Researcher: We're looking at a nanobody against a HIT family protein from a Bacteria candidate phylum, a member of the histidine triad family of nucleotide-binding proteins. Residues in both chains are numbered in order from the first one shown.
Target: MDDCIFCKIANGNILAKKIYENEYVYAFLDASPKGKGHTLVIPKAHFENIYDVNEKVLCDIYTVVKKLSIHLKKKLNCGGITIVQNNEEIGGQSVFHLHVHILPKYEVEENDYDMDELWKLLSIEEL
Starting nanobody: DVQLVESGGGVVQPGGSLRLSCVASGYLSNLAAVGWYRQAPGKEREKVAHIFGTGSTTYADSAKGRFTISRDESKNTVYLQMNSLRPEDTAAYYCRAISKKDGEEYWGQGTLVTVSS

Computed backbone of the complex, before any changes:
């Protein structure tokens, strides 16, 4: 918990490009994005992955994932959205704090963008 | 286990002010969010304001410009300063916290606010 990087991000102890937060969930731009608008959605409480999260928090996460996907698609005018949630190392999980990737997809690769401008475009107080 | 104790409610004239306090049993840093909710007779409980562990705040439309949520970490206390009170603000006011450890919500017993002409 104290040594978890995603816990520190959700607490404000490590600065991140926050897109949205509510009482249960924190969402931010991935610092090493796989593409334009790559967003992470995490619970503020520490759960390792899908196995130990309670159903209420899981629903809170995916409610935000749904709303953010709509918001991102509108703001980015992307062609589609891929949603990924990995569990365990062999399942592709590298940070052991439950996180959902929202990956906007484009017909032509979007490589020329400024992360600070993107952050300003995407940040939202209420969904 | 988080315990929350509200205080500061009472009877006030329209246009008056009250400050509600919510004292948490542990450190505020262990909480992902603390908020104030209210429930008027015959109505559903509604959000008034939240303060997050990041320090960010959000308000219901009915509270914007009149109410201010704040915290004092040294006293493990979250406040709701309520100004320009109206009769429609009459309700039981509840403190709510979300624990970082289990993601569960915890509620106080509430404090009654009556705004009467």
């Amino acid at each position: 918990m104290d040594d978890c990087i995603f816990c520190k991000i959700a607490n404000g102890n490590i600065l991140a490009k926050k897109i949205y937060e509510n009482e249960y969930v924190y969402a931010f731009l991935d610092a090493s994005p796989k593409g334009k608008g790559h967003t992470l959605v995490i619970p503020k409480a520490h759960f390792e992955n899908i196995y130990d999260v309670n159903e209420k928090v899981l629903c809170d996460i995916y409610t935000v994932v749904k709303k953010l996907s709509i918001h991102l698609k509108k703001k980015l005018n992307c062609g589609g959205i891929t949603i990924v949630q990995n569990n365990e190392e062999i399942g592709g999980q590298s940070v052991f704090h439950l996180h959902v990737h929202i990956l906007p997809k484009y017909e032509v690769e979007e490589n020329d963008y400024d992360m600070d401008e993107l952050w300003k475009l995407l940040s939202i107080e209420e969904l | 286990d988080v315990q929350l104790v509200e205080s500061g409610g009472g009877v006030v004239q329209p246009g008056g002010s009250l400050r509600l306090s919510c004292v948490a049993s542990g450190y505020l840093s262990n909480l992902a969010a603390v908020g104030w909710y209210r429930q008027a007779p015959g109505k559903e409980r509604e959000k008034v304001a939240h303060i997050f562990g990041t320090g960010s705040t959000t308000y219901a439309d009915s509270a914007k410009g009149r109410f201010t949520i704040s915290r004092d970490e040294s006293k493990n206390t979250v406040y709701l300063q309520m100004n320009s009170l109206r009769p429609e603000d009459t309700a039981a006011y509840y403190c709510r916290a979300i624990s970082k450890k289990d993601g569960e919500e915890y509620w106080g017993q509430g404090t009654l606010v009556t705004v009467s002409s």
How does this starting design sit on the target?

Modeller: No placement of it is trustworthy, so I can't name contacts for it. The site considered here takes in the target's helix residues I9, A10 and N11, strand residues E21 and Y26, and loop residues such as Y24 and K44. Everything I say about poses and binding is computed by a model; nothing has been measured.

Researcher: Start with I98T, in CDR3. With no reliable pose, we can't say what I98 touches. Predicted binding after I98T: up, down, or flat?

Modeller: Down, in the prediction. T98 has no dependable pose either, so the contacts can't explain the drop. Threonine is more polar than isoleucine, and losing that greasy surface may matter, but this is only an inference. The starting design remains the template.

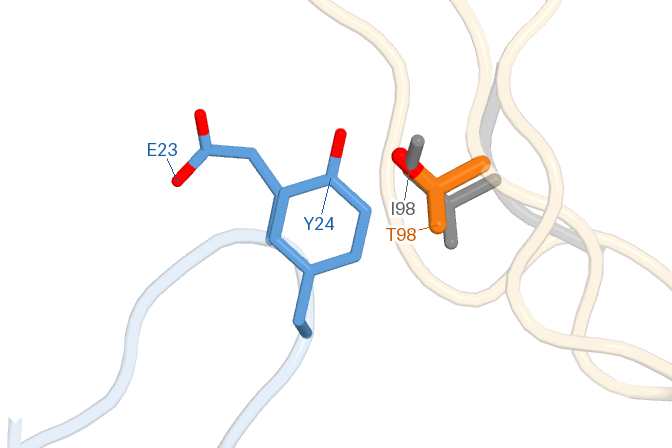
Close-up of I98T near target residues E23 and Y24, with the old side chain in gray, the new one in orange and the target in blue. In every panel, a dashed line is a polar contact in that particular model; the discussion ignores those that don't recur across predictions.

Researcher: Next is G103A, also in CDR3, where G103 again has no contacts we can trust. I wonder if you could help me understand the effect of G103A on how well the binder is predicted to recognise the target.

Modeller: Predicted recognition improves, and G103A joins the template. A103 now rests against the target's Y24 in a pose the model trusts. Glycine has no side chain, so the likely benefit is the small nonpolar surface that alanine offers to the tyrosine ring.

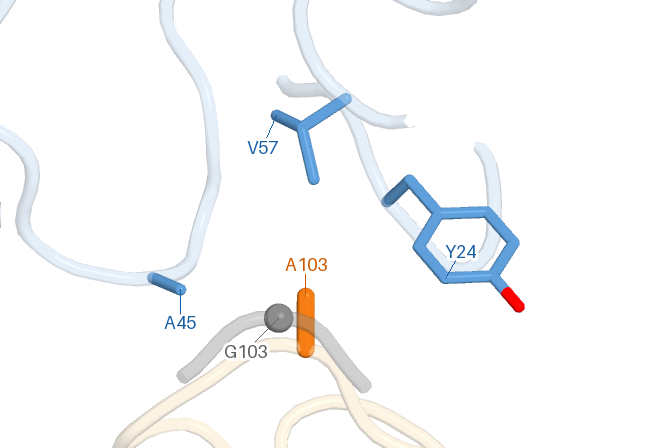
Close-up of G103A with target residues Y24, A45 and V57.

Researcher: Now a double mutant in CDR2, G53L + T54A. In the template, G53 only grazes the target's N11, while T54 hydrogen-bonds to E21 and packs against Y26. Assuming the G53L + T54A variant were built, would you expect it to beat the template at binding the target?

Modeller: Probably not; it is predicted to fall far short. The confident pose disappears, and the contacts of both residues go with it. Alanine can't make threonine's side-chain hydrogen bond, which may contribute, but with two replacements made together I can't say which does the harm. Neither is kept.

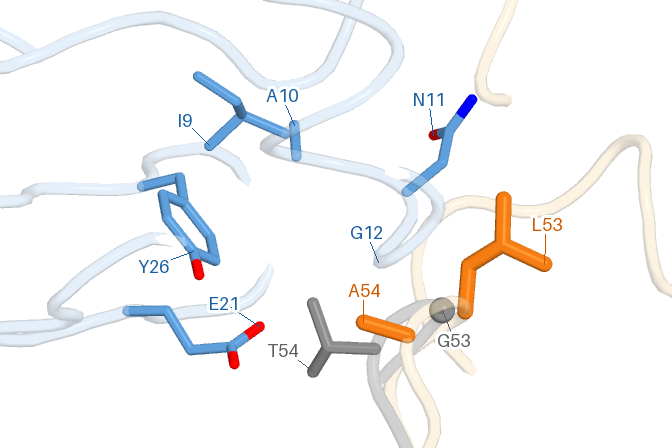
Close-up of G53L + T54A with target residues I9, A10, N11, G12, E21 and Y26.

Researcher: Then take G53L alone, leaving T54 in place. G53 still has just that faint touch on N11. Predicted binding after G53L: up, down, or flat?

Modeller: Up, by the model's reckoning, so L53 enters the template. It packs against N11, probably because leucine supplies a side chain where glycine has none. There is a cost: K100 in CDR3 loses its hydrogen bond to N11 and its packing there. The result also sheds light on the double mutant. G53L is predicted to help by itself, so T54A looks like the damaging part of that pair.

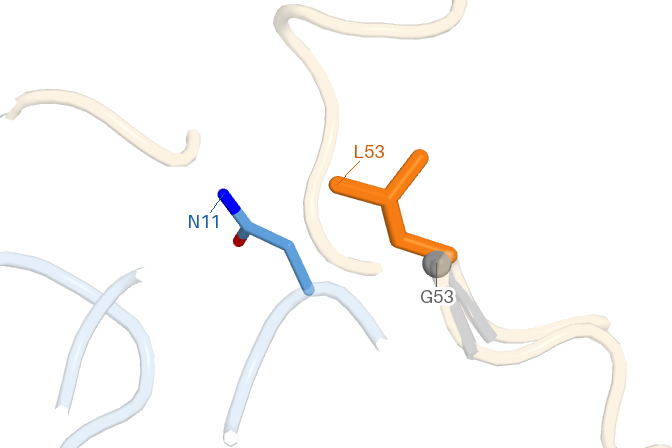
Close-up of G53L with target residue N11.

Researcher: E105D is a conservative replacement in CDR3. E105 makes only marginal contact with the target's Y24. I wonder if you could help me understand the effect of E105D on how well the binder is predicted to recognise the target.

Modeller: Predicted recognition suffers badly, and no confident pose survives. The template keeps E105. Aspartate carries the same negative charge on a shorter side chain, so length may be what counts. Still, such a slight contact with Y24 doesn't account for so large a loss.

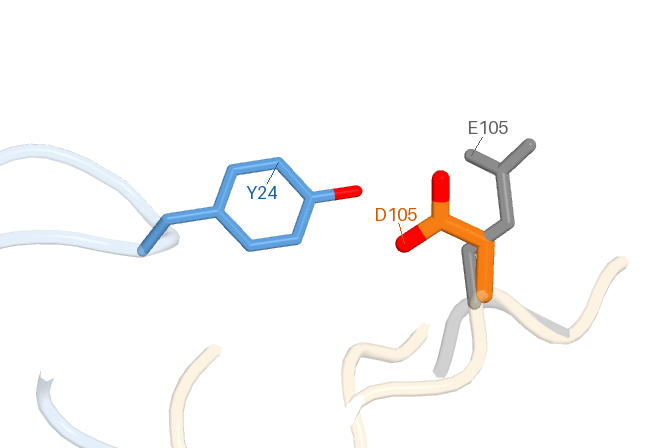
Close-up of E105D, laid onto the earlier design's pose, with target residue Y24.

Researcher: Back to K100 in CDR3. Since L53 came in, it has only light contact with the target's N11, K44, A45 and H46. Assuming the K100N variant were built, would you expect it to beat the template at binding the target?

Modeller: Most likely, yes, according to the prediction, and N100 goes into the template. It forms a hydrogen bond to N11, which K100 had lost. A plausible reason is that asparagine's short, polar side chain suits a polar partner like N11.

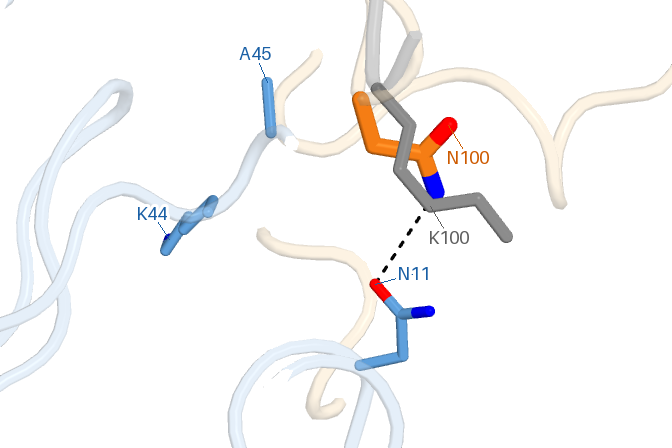
Close-up of K100N with target residues N11, K44 and A45.

Researcher: D102 is in CDR3 too, lightly touching the target's A45, F47 and N54. D102L would put a greasy side chain near A45 and F47. Predicted binding after D102L: up, down, or flat?

Modeller: Down, and steeply, in the prediction. The model no longer finds a pose it trusts, so D102 stays. The replacement removes a negative charge and adds a nonpolar side chain, and the loop may not tolerate that. D102's contacts are too slight to explain the size of the fall.

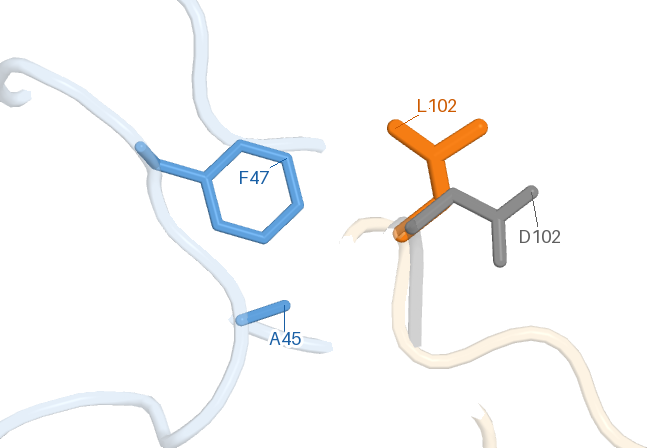
Close-up of D102L, laid onto the earlier design's pose, with target residues A45 and F47.

Researcher: T54 in CDR2 now packs against the target's G12, E21 and Y26, and hydrogen-bonds to E21. T54Y keeps a hydroxyl but adds a ring. I wonder if you could help me understand the effect of T54Y on how well the binder is predicted to recognise the target.

Modeller: Predicted recognition suffers severely, and the confident pose is gone. The template holds on to T54. Tyrosine is much larger than threonine, so the likeliest problem is a lack of room. Having a hydroxyl is evidently not enough by itself.

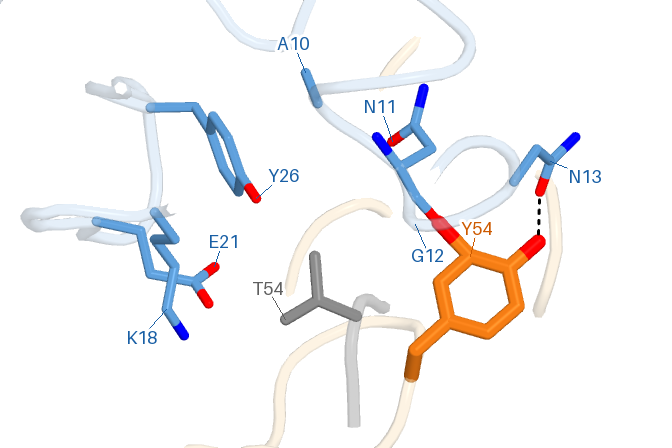
Close-up of T54Y with target residues A10, N11, G12, N13, K18, E21 and Y26.

Researcher: Another pair: S56G in CDR2 with I98V in CDR3. S56 hydrogen-bonds to the target's K18 and E21, and I98 now packs against E23 and Y24. Assuming the S56G + I98V variant were built, would you expect it to beat the template at binding the target?

Modeller: Most likely, yes, the model says, and both replacements are carried forward. G56 merely brushes K18 and E21, so two hydrogen bonds are given up. V98 packs against E23 and Y24 just as I98 does. The contacts therefore don't show where the gain comes from, and this mutant alone can't divide the credit.

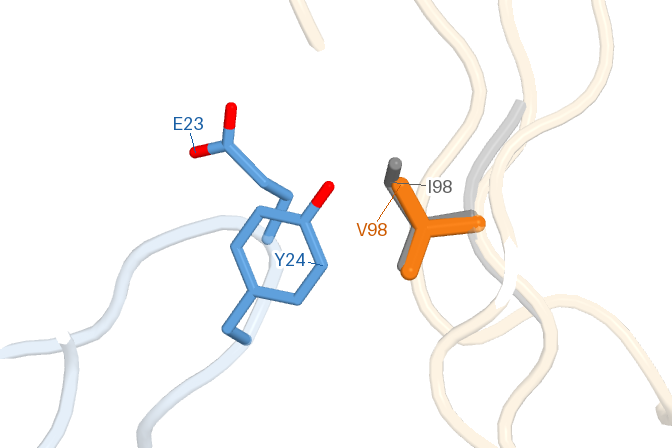
Close-up of I98V from the S56G + I98V mutant, with target residues E23 and Y24.

Researcher: R96T + N100D changes two CDR3 positions. R96 forms a salt bridge with the target's E23, packs against it and hydrogen-bonds to Y24. N100 hydrogen-bonds to N11. Predicted binding after R96T + N100D: up, down, or flat?

Modeller: Down, by a large margin, in the prediction, with no reliable pose left. The template is unchanged. Threonine is uncharged and can't replace arginine's salt bridge to E23, which is probably part of the trouble. How much N100D adds can't be separated here.

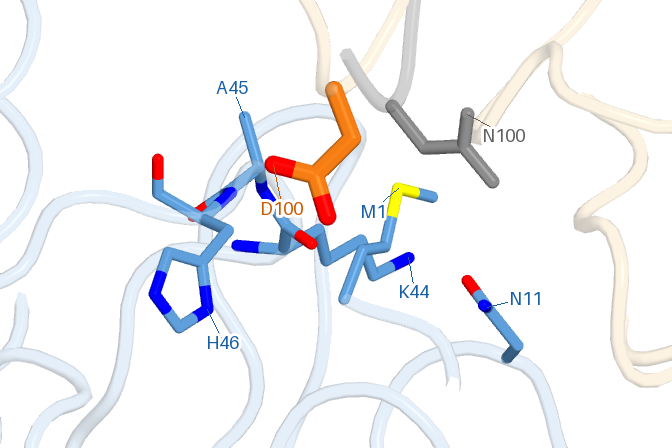
Close-up of N100D from the R96T + N100D mutant, laid onto the earlier design's pose, with target residues M1, N11, K44, A45 and H46.

Researcher: G56S puts the serine back in CDR2 while leaving V98 alone. At present G56 just brushes the target's K18 and E21. I wonder if you could help me understand the effect of G56S on how well the binder is predicted to recognise the target.

Modeller: Predicted recognition looks essentially the same, so the template keeps G56. S56 regains its hydrogen bonds to K18 and E21, but T54 loses its packing against G12, and the two may roughly cancel. This also helps with the earlier pair: with V98 in place, serine and glycine at 56 come out about even, so I98V probably supplies most of that predicted gain.

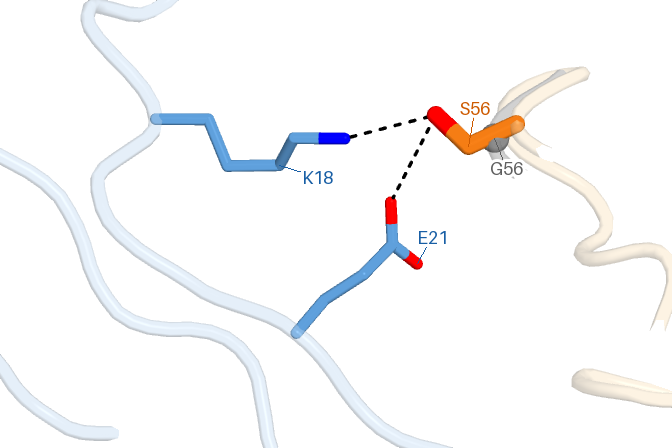
Close-up of G56S with target residues K18 and E21.

Researcher: If V98 packs against the target's E23 and Y24, a bigger aromatic might cover more of them. Assuming the V98W variant were built, would you expect it to beat the template at binding the target?

Modeller: Probably not; it is predicted to fall far short. No confident pose remains, and V98 is retained. Tryptophan is far bulkier than valine, so it may simply be too large for this spot.

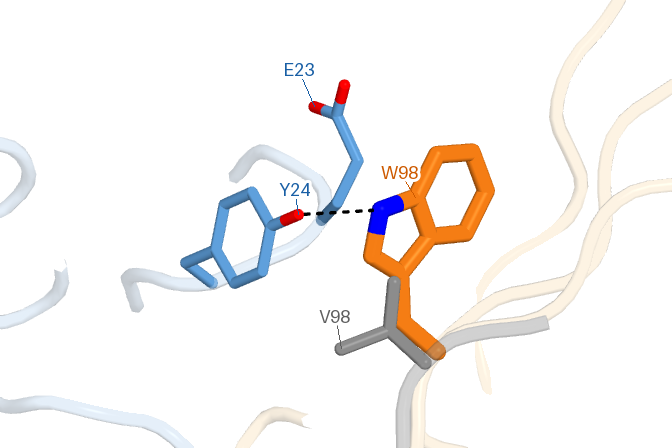
Close-up of V98W with target residues E23 and Y24.

Researcher: F52 in CDR2 packs against the target's E21, N22 and E23. With two acidic residues there, F52R looks tempting on charge. Predicted binding after F52R: up, down, or flat?

Modeller: Sharply down, according to the model, and the trusted pose is lost. F52 remains in the template. Arginine's positive charge evidently doesn't make up for losing phenylalanine's broad nonpolar ring, which is probably what this position needs.

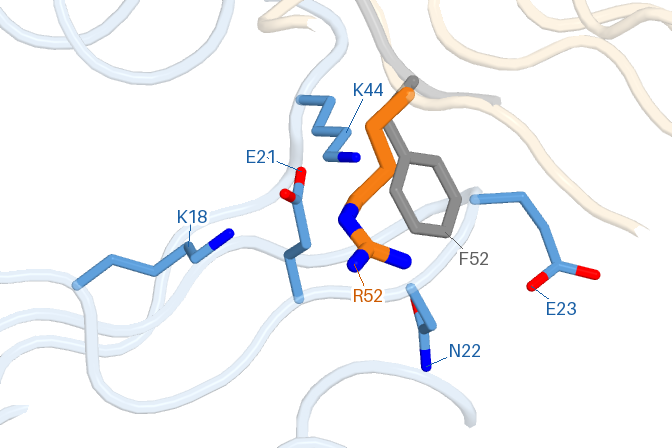
Close-up of F52R, laid onto the earlier design's pose, with target residues K18, E21, N22, E23 and K44.

Researcher: In CDR1, A32 packs against the target's K44. A32V is a small increase in size. I wonder if you could help me understand the effect of A32V on how well the binder is predicted to recognise the target.

Modeller: Predicted recognition suffers greatly, so A32 stays. V32 still packs against K44, and H50 newly packs against E23. Elsewhere, though, T54 loses its packing against G12, R96 its packing against E23, and N100 its hydrogen bond to N11. The extra bulk may disturb how the rest of the binder settles.

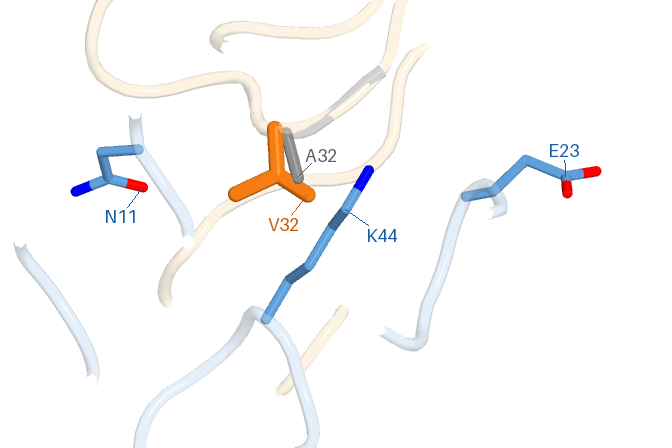
Close-up of A32V with target residues N11, E23 and K44.

Researcher: N100Y returns to CDR3, where N100 hydrogen-bonds to the target's N11. Assuming the N100Y variant were built, would you expect it to beat the template at binding the target?

Modeller: Probably not; the model puts it far behind, and N100 is kept. Y100 does find partners: its side chain hydrogen-bonds to the backbone of C7 and K44, and it packs against N11 and K44. But the hydrogen bond to N11 is lost, as is T54's packing against G12. Tyrosine's size may be the problem, though the contacts alone don't explain so large a drop.

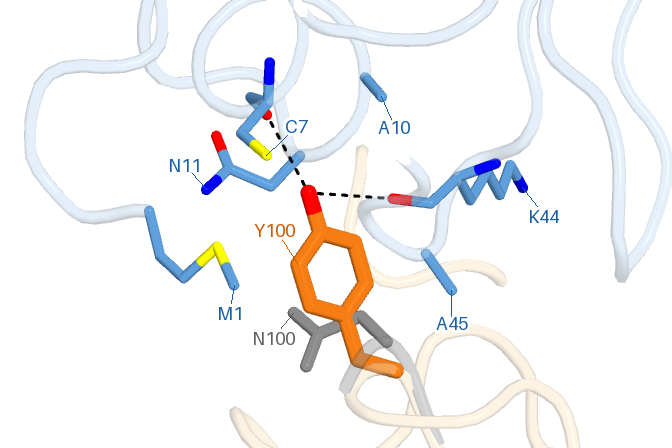
Close-up of N100Y with target residues M1, C7, A10, N11, K44 and A45.

Researcher: Which design is best overall, then?

Modeller: The template that carries G53L, S56G, I98V, K100N and G103A. It is predicted to bind far better than the starting design, and its pose is now confident. Whether it really binds is unknown.
Best design: DVQLVESGGGVVQPGGSLRLSCVASGYLSNLAAVGWYRQAPGKEREKVAHIFLTGGTTYADSAKGRFTISRDESKNTVYLQMNSLRPEDTAAYYCRAVSNKDAEEYWGQGTLVTVSS

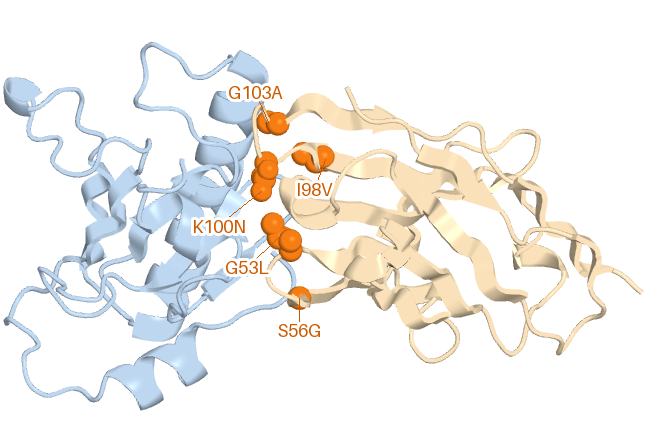
The whole final complex, with the target in pale blue, the binder in pale orange and the side chains that differ from the start shown as orange spheres.

Researcher: So what does this target want from a binder?

Modeller: The predictions favor a close fit around the target's N11 and the stretch from E21 to Y26. In CDR2, position 52 wants a broad aromatic, and arginine fails there despite the acidic neighbours. Position 53 gains from leucine against N11. Position 54 wants threonine, small and able to hydrogen-bond to E21: tyrosine fails, and alanine probably does too, though it was tried only alongside G53L. Position 56 accepts glycine or serine about equally.

In CDR3, R96 pairs its positive charge with E23, and the predictions favor keeping it, although its loss was tested only together with N100D. Position 98 wants a compact nonpolar side chain: valine looks better than isoleucine, while threonine and tryptophan do worse. Position 100 favors asparagine, which reaches N11; tyrosine fails, and aspartate is unresolved because it came with R96T. A103 adds a small contact with Y24. D102 and E105 are best left alone, even though their contacts don't show why.

In CDR1, position 32 should stay as small as alanine. Across the site, the thing to avoid is bulk added to a snug position: a larger side chain can gain contacts of its own and still be predicted to weaken the whole.